The binder covers a patch of a HicB-like antitoxin from Lactobacillaceae, made up of one face of a helix, the neighbouring strands and the loops around them. This surface mixes nonpolar side chains with acidic ones.

Target sequence: MKKNILMYPTIFEEITDESGHYYVVSSPNIPGMHTDGATMQEAVEYAVDAIATMLDGEQYPQPDDPTAWTLQANQQVVYVSVDMDAWQAEKMRMRKLQTVRRTITIPEYLNDQAKALKINVSRVATEALERVLNTAK

Starting binder, a 77-residue minibinder: MSEKIRKVIILVLKIPEPNPDKAKSVAKDLLEIGRKDGISPQKVYDDYKFAYENAPKKRKFAKLFLPTLKKLAEELQ

Co-folded model of the target and the binder:
């Protein structure tokens, strides 16, 4: 767990335009890492996800020295800490919550009765599949 | 598709706010990653277009990014 805690300097650019007030995030340390957020807190949270996404399965680069970076007036350096193990665990959890739409055919009388009783067919099907898959082990 | 390019594309598809200057900056970064990995600008564009067309949600930034990347990729060829 703690062995995969990383920290990288990033550039937060503060913008006010027609979309309102928000922060754009990038880092010369991690080329291609880009995100934004409406608040500093949200931008940091998205930056954690963006950094982890870029580095997942990679050799981790050494953190740069951001004092060597040239900043514009609306830019600041923010150090973002990333727990890679926690991020990977959450990614797996979210994958298990993802759903797909699938068309099934069921007898009309069951469909009619399910509608009349306001039965959540998707939940019933999910529970039944989970039971069958666990028993098939 | 290059793993770094795939990752940048994943992030682009998540960006909520359309910002043309940001789209240009991100497109330049993506094309430079492609150049360093020996991937042509056209291939980079084709990979993004495929991912965009198959994304479950077509965010405004991702839509803006498509012509932005196309134009910059063409300028490099």
């Amino acid at each position: 767990m703690k062995k995969n805690i990383l920290m990288y300097p990033t550039i937060f650019e503060e913008i006010t335009d027609e979309s309102g007030h928000y922060y754009v995030v990038s880092s010369p340390n991690i080329p291609g890492m880009h995100t934004d957020g409406a608040t500093m807190q949200e931008a940091v949270e998205y930056a954690v996800d963006a950094i982890a996404t870029m580095l997942d399965g990679e050799q981790y680069p050494q953190p740069d020295d951001p004092t060597a970076w040239t900043l514009q007036a609306n830019q600041q350096v923010v150090y973002v800490s990333v727990d890679m193990d926690a991020w990977q665990a959450e990614k797996m959890r979210m994958r298990k919550l993802q759903t797909v739409r699938r068309t099934i055919t069921i007898p009309e009388y069951l469909n009619d009765q399910a509608k009349a009783l306001k039965i959540n067919v998707s939940r019933v099907a999910t529970e039944a599949l989970e039971r069958v898959l666990n028993t098939a082990k | 598709m290059s793993e770094k390019i795939r990752k940048v594309i994943i992030l682009v598809l998540k960006i909520p706010e359309p910002n043309p200057d940001k789209a240009k900056s991100v497109a330049k970064d993506l094309l430079e990653i492609g150049r360093k990995d020996g991937i042509s600008p056209q291939k980079v564009y084709d990979d993004y277009k495929f991912a965009y067309e198959n994304a479950p949600k077509k965010r405004k930034f991702a839509k803006l990014f498509l012509p932005t990347l196309k134009k910059l990729a063409e300028e490099l060829q």

The binder's first helix lies against the target's Asp49, Ala50, Thr53 and Met54, while the following loop and second helix reach the target's Tyr22, Val24, His34 and Asp36. All structures and binding effects here are computed, and none is measured. Every replacement is made in the binder and judged against the parent, meaning the best design so far.

## Variant 1

Problem: Lys7, in the first helix, packs on the target's Thr53 and Met54, hydrogen-bonds to the backbone of Met54 and Asp56, and forms a salt bridge with Glu58. Is predicted binding worse after Lys7→Trp?

Solution: Yes, far worse, and no reliable bound structure emerges. A bulky, neutral ring probably cannot stand in for a flexible chain with a charged tip.

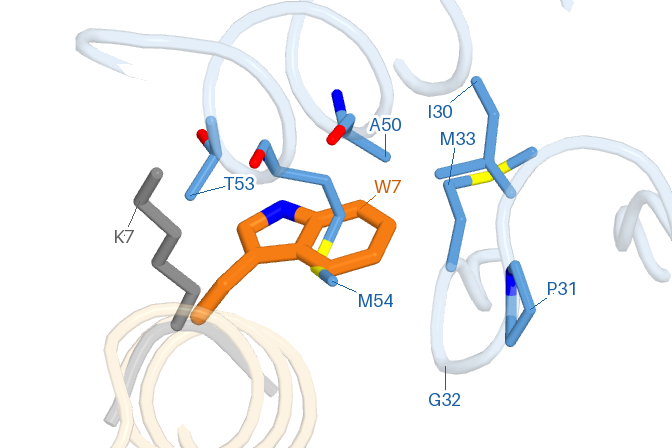
Lys7→Trp laid onto the parent's pose near target Thr53 and Met54, with the old side chain gray, the new one orange and target residues blue. Dashes in these pictures mark polar contacts in a single prediction; the description keeps to bonds found in a majority of the models.

## Variant 2

Problem: In the first helix, Leu11 rests on the target's Met33, Ala50, Thr53 and Met54, and Lys14 pairs with its Asp49. With Leu11→Val/Lys14→Asn, would the modelled hold be firmer?

Solution: No, about as firm, so the parent stays. Val11 keeps most of the packing, trading target Met33 for His34, while Asn14 has no steady partner. New contacts, including binder Ile10 on target Thr53 and binder Pro16 on target Tyr46, may offset the lost salt bridge.

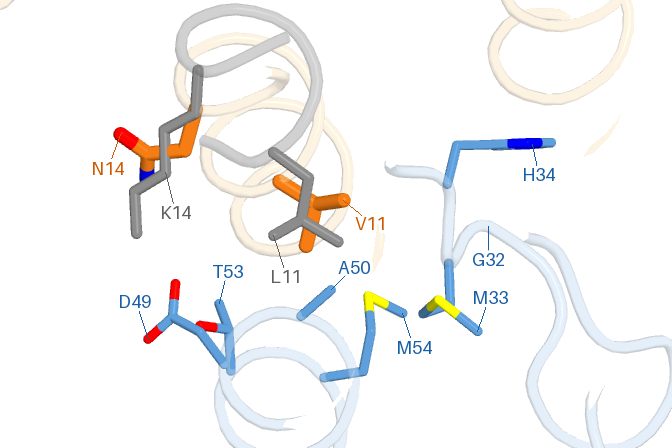
Leu11→Val/Lys14→Asn beside target Asp49, Ala50, Thr53 and Met54.

## Variant 3

Problem: Lys4 only grazes the target's Met54, while Lys7 bonds to the loop just beyond it. Would Lys4→Pro/Lys7→Gln make predicted binding worse or better?

Solution: Much worse, with no dependable placement on the target. Glutamine lacks lysine's charge and proline may disturb the first helix, but their effects cannot be separated.

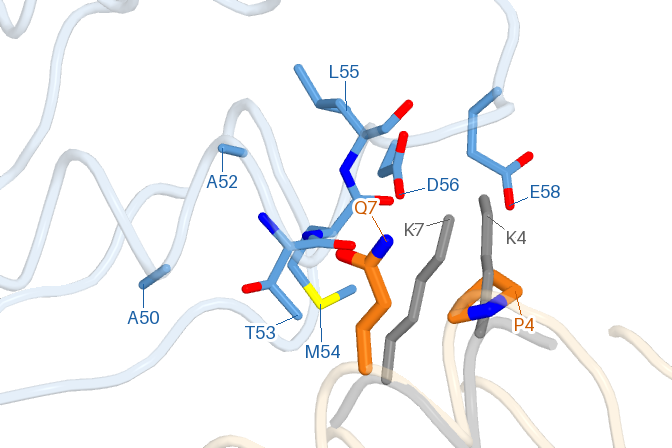
Lys4→Pro/Lys7→Gln laid onto the parent's pose near target Met54, Asp56 and Glu58.

## Variant 4

Problem: Asp29, in the second helix, hydrogen-bonds to the target's His34. Does Asp29→Ala give a better or a worse binder in the prediction?

Solution: A far worse one, whose position on the target is uncertain. Alanine cannot make that bond, which may help fix the second helix in place.

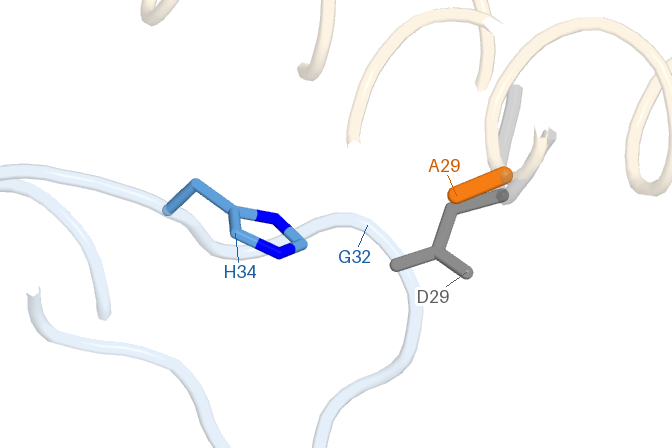
Asp29→Ala beside target Gly32 and His34.

## Variant 5

Problem: Lys7 reaches the target's Glu58, and Glu17, in the binder's loop, brushes the target's Ser19 and Asp36. Predicted gain, loss or no change from Lys7→His/Glu17→Ala?

Solution: A large loss, without a convincing complex. Histidine is shorter than lysine and mostly neutral, making it the likelier cause, though Ala17 may contribute.

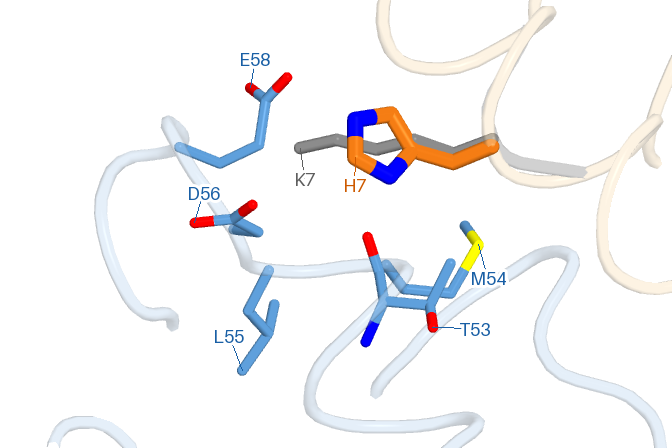
Lys7→His near target Thr53, Met54, Asp56 and Glu58.

## Variant 6

Problem: Pro20, in the second helix, has no lasting contact with the target. Is the Pro20→Glu variant expected to hold on more tightly?

Solution: Seemingly not; its grip loosens. Glu20 also finds no partner, and binder Asp29 now packs on target Gly32. These contacts do not explain the decline.

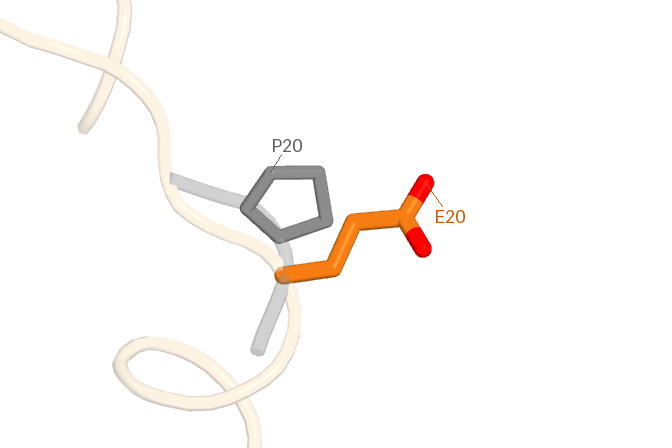
Pro20→Glu, with no target residue close enough to draw.

## Variant 7

Problem: Glu3, in the first helix, lightly touches the target's Glu58, as Glu17 does the target's Ser19 and Asp36. Is predicted binding worse after Glu3→Arg/Glu17→Asp?

Solution: No, it is far better, and this variant becomes the parent. Arg3 forms a salt bridge with target Glu58. The shorter Asp17 packs on target Ser19, Tyr22 and Asp36, despite sharing the charge of the last. Either replacement could be responsible.

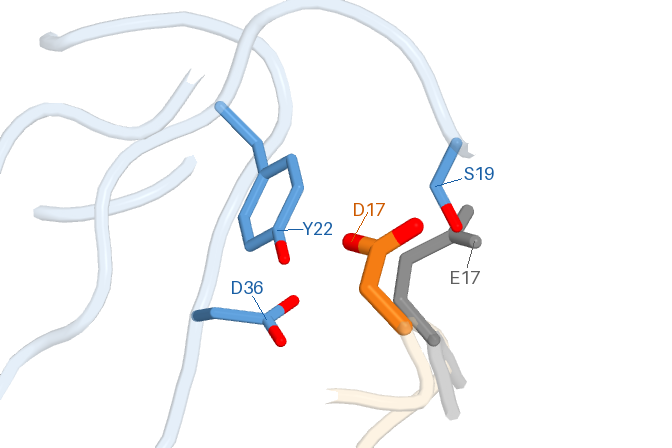
Glu17→Asp among target Ser19, Tyr22 and Asp36.

## Variant 8

Problem: Val26, in the second helix, sits against the target's His34. Would Val26→Leu make the modelled hold firmer?

Solution: No, much less firm, and the binder has no well-defined placement. The space against that histidine is probably too tight for a longer side chain.

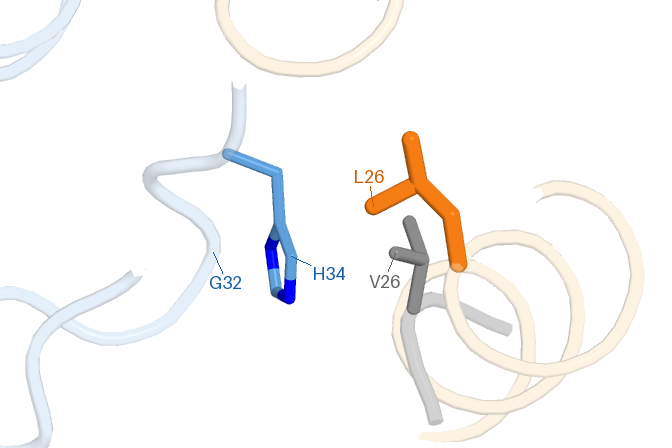
Val26→Leu beside target Gly32 and His34.

## Variant 9

Problem: In this parent too, Lys7 packs on the target's Thr53 and Met54 and bonds to the adjoining loop. Would Lys7→Phe make computed binding worse or better?

Solution: Far worse, with no trustworthy bound arrangement. Phenylalanine offers nonpolar surface but neither hydrogen bonds nor charge, which this site appears to need.

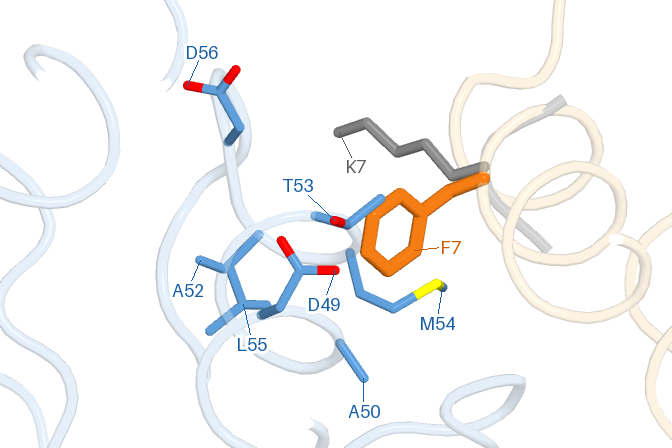
Lys7→Phe laid onto the parent's pose near target Thr53, Met54 and Asp56.

## Variant 10

Problem: The binder's loop residue Asn19 hydrogen-bonds to target Tyr22. The binder's Lys22, in the second helix, packs on target Val24 but no longer has its starting bonds to Thr35 and Asp36. Does Asn19→Asp/Lys22→Glu give a better or a worse predicted binder?

Solution: A much worse one. The binder shifts, and neither new residue keeps a steady contact. Two added negative charges near the target's Asp36 plausibly cause repulsion.

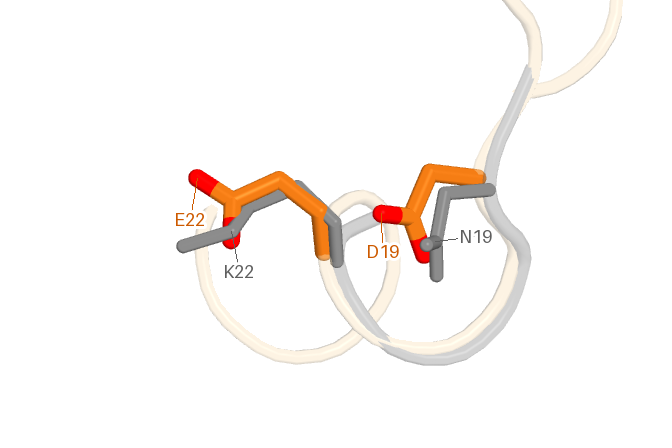
Asn19→Asp/Lys22→Glu with the old binder laid onto the new pose and no target residue near enough to draw.

## Variant 11

Problem: In the binder's loop, Ile15 lies on the target's His34 and Thr35, and Asn19 bonds to its Tyr22. Predicted gain, loss or no change from Ile15→Phe/Asn19→Ser?

Solution: A large loss, leaving the complex uncertain. Phenylalanine may crowd the strand, serine may fall short of the tyrosine, or both.

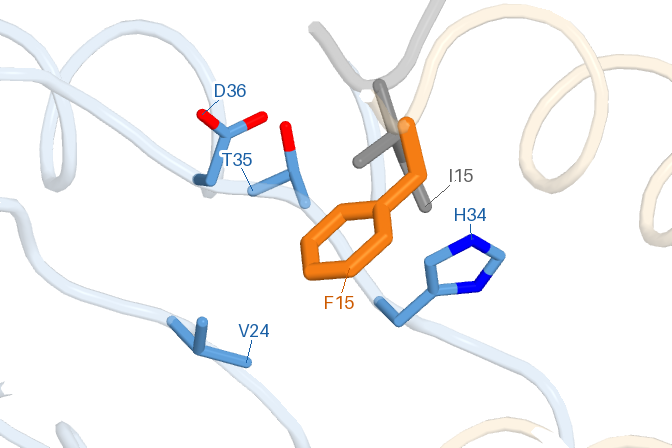
Ile15→Phe near target Val24, His34, Thr35 and Asp36.

## Variant 12

Problem: Lys14 forms a salt bridge with Asp49 on the target's helix. Is the Lys14→Ala variant expected to hold on more tightly?

Solution: Seemingly not; its grip loosens greatly. Ala14 makes no steady contact, and binder Asp29 loses its bond to target His34. Asn14 was tolerated alongside Val11 in the earlier parent, so the salt bridge seems to matter when nothing compensates for it.

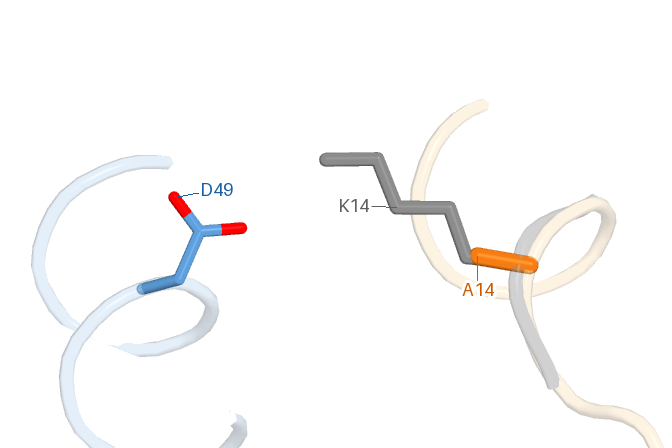
Lys14→Ala opposite target Asp49.

## Variant 13

Problem: Asp29 links the second helix to the target's His34. Is predicted binding worse after Asp29→Tyr?

Solution: Yes, far worse. Tyr29 packs on target Pro31 and Gly32 and hydrogen-bonds to the Pro31 backbone, but the His34 bond disappears, as does binder Val8's packing on Gly32. Together with the alanine result, this suggests that the histidine bond is hard to replace.

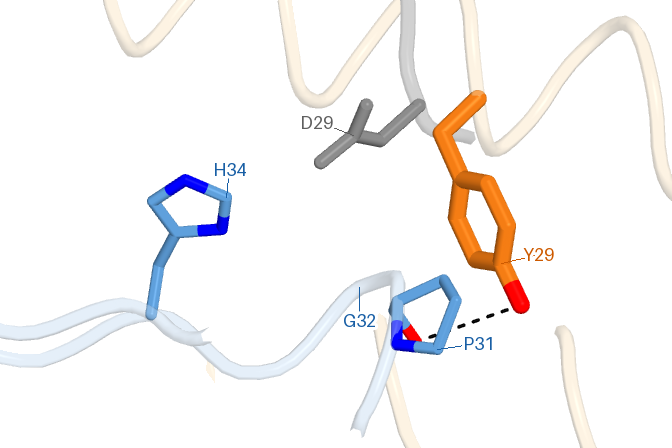
Asp29→Tyr near target Pro31, Gly32 and His34.

## Variant 14

Problem: Lys7 and Leu11, a helical turn apart, both press on the target's Thr53 and Met54. With Lys7→Tyr/Leu11→Ile, would the modelled hold be firmer?

Solution: No, far less firm, and no reliable docking appears. The other aromatic residues at position 7 cast suspicion on tyrosine, while isoleucine's own effect remains unknown.

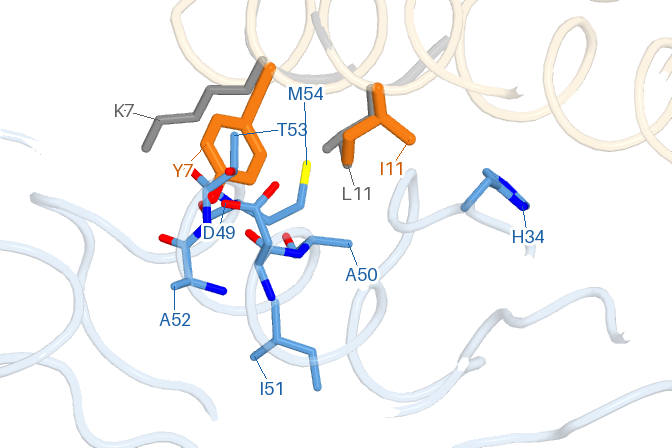
Lys7→Tyr/Leu11→Ile laid onto the parent's pose near target Ala50, Thr53 and Met54.

## Variant 15

Problem: Ile33, in the binder's second helix, just reaches the target's Pro31 and Gly32. Would Ile33→Met make predicted binding worse or better?

Solution: Worse. The methionine touches the same residues just as lightly, so the contacts offer no explanation.

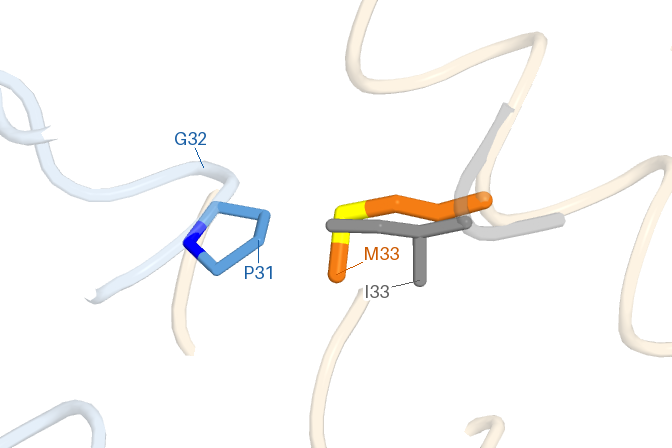
Ile33→Met near target Pro31 and Gly32.

## Variant 16

Problem: Arg3 pairs with the target's Glu58. Does Arg3→Glu, which restores the starting residue, give a better or a worse predicted binder?

Solution: Neither; it stays comparable, and the parent keeps Arg3. The salt bridge gives way to a faint touch, while binder Lys22 gains packing on target His34. Since this variant differs from the start only by Asp17, that replacement probably supplied most of the gain in variant 7.

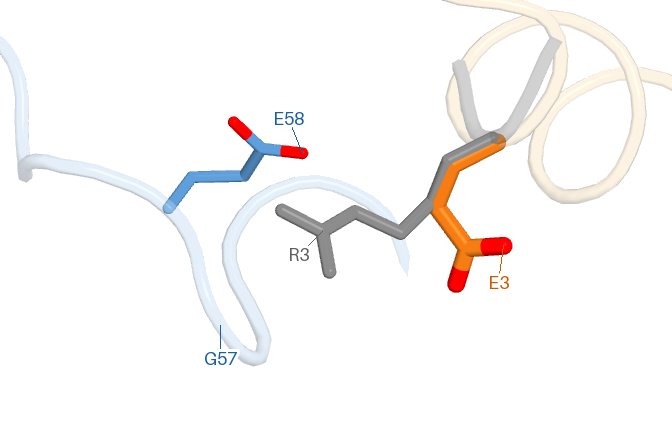
Arg3→Glu near target Gly57 and Glu58.

## Variant 17

Problem: The binder's Lys22 packs on the target's Val24. Predicted gain, loss or no change from Lys22→Gln?

Solution: A gain, and this variant becomes the parent. Gln22 keeps the packing and hydrogen-bonds to the backbone of target Thr35, while binder Asp29 adds a bond to the backbone of target Gly32. A neutral amide likely suits this strand, offering a hydrogen-bond donor that glutamate lacks.

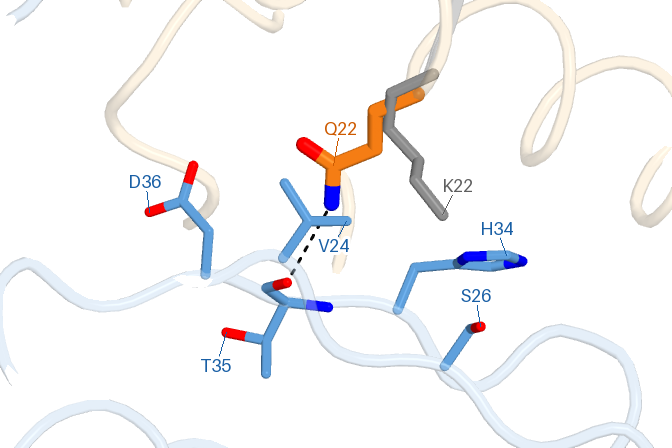
Lys22→Gln near target Val24, His34, Thr35 and Asp36.

## Variant 18

Problem: The binder's Asp17 packs on the target's Ser19, Tyr22 and Asp36, placing two negative charges close together. Is the Asp17→Arg variant expected to hold on more tightly?

Solution: Seemingly yes, and it becomes the parent. Arg17 retains that packing, extends to target Ala38 and forms a salt bridge with Asp36. Both aspartate and arginine nestle here more closely than the original glutamate, and arginine probably adds the benefit of opposite charge.

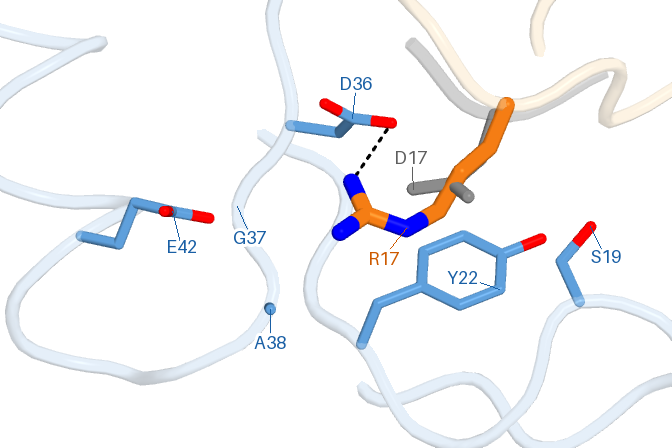
Asp17→Arg among target Ser19, Tyr22, Asp36 and Ala38.

## What this target wants

The best design carries Glu3→Arg/Glu17→Arg/Lys22→Gln. It is predicted to bind far better than the start, with a confidently modelled interface.

Final sequence: MSRKIRKVIILVLKIPRPNPDQAKSVAKDLLEIGRKDGISPQKVYDDYKFAYENAPKKRKFAKLFLPTLKKLAEELQ

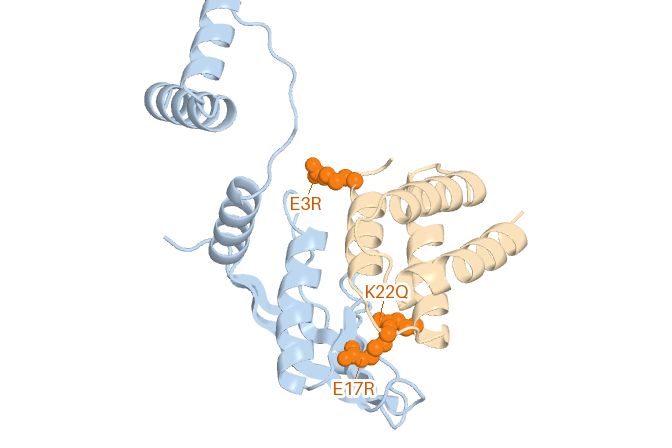
The final complex, with the target pale blue, the binder pale orange and side chains that differ from the start as orange spheres.

Along the target's helix and the loop after it, the predictions favor lysine at binder position 7, reaching the backbone and Glu58, and generally lysine at 14, facing Asp49. Nonpolar Val8 and Leu11 cover the target's Met54, while the charge at binder position 3 matters little.

Over the strands, they favor binder Arg17 against target Asp36 and binder Gln22 against the backbone of target Thr35. The target's His34 is best served by the binder's compact Val26 and hydrogen-bonding Asp29. Binder Ile15 and Asn19 seem worth keeping, although neither was replaced alone.

The predictions disfavor aromatic rings at binder positions 7 and 29, alanine at 14 or 29, leucine at 26, and acids at 19 and 22 together. They also favor keeping the binder's Pro20 and Ile33, even though these have little or no contact with the target.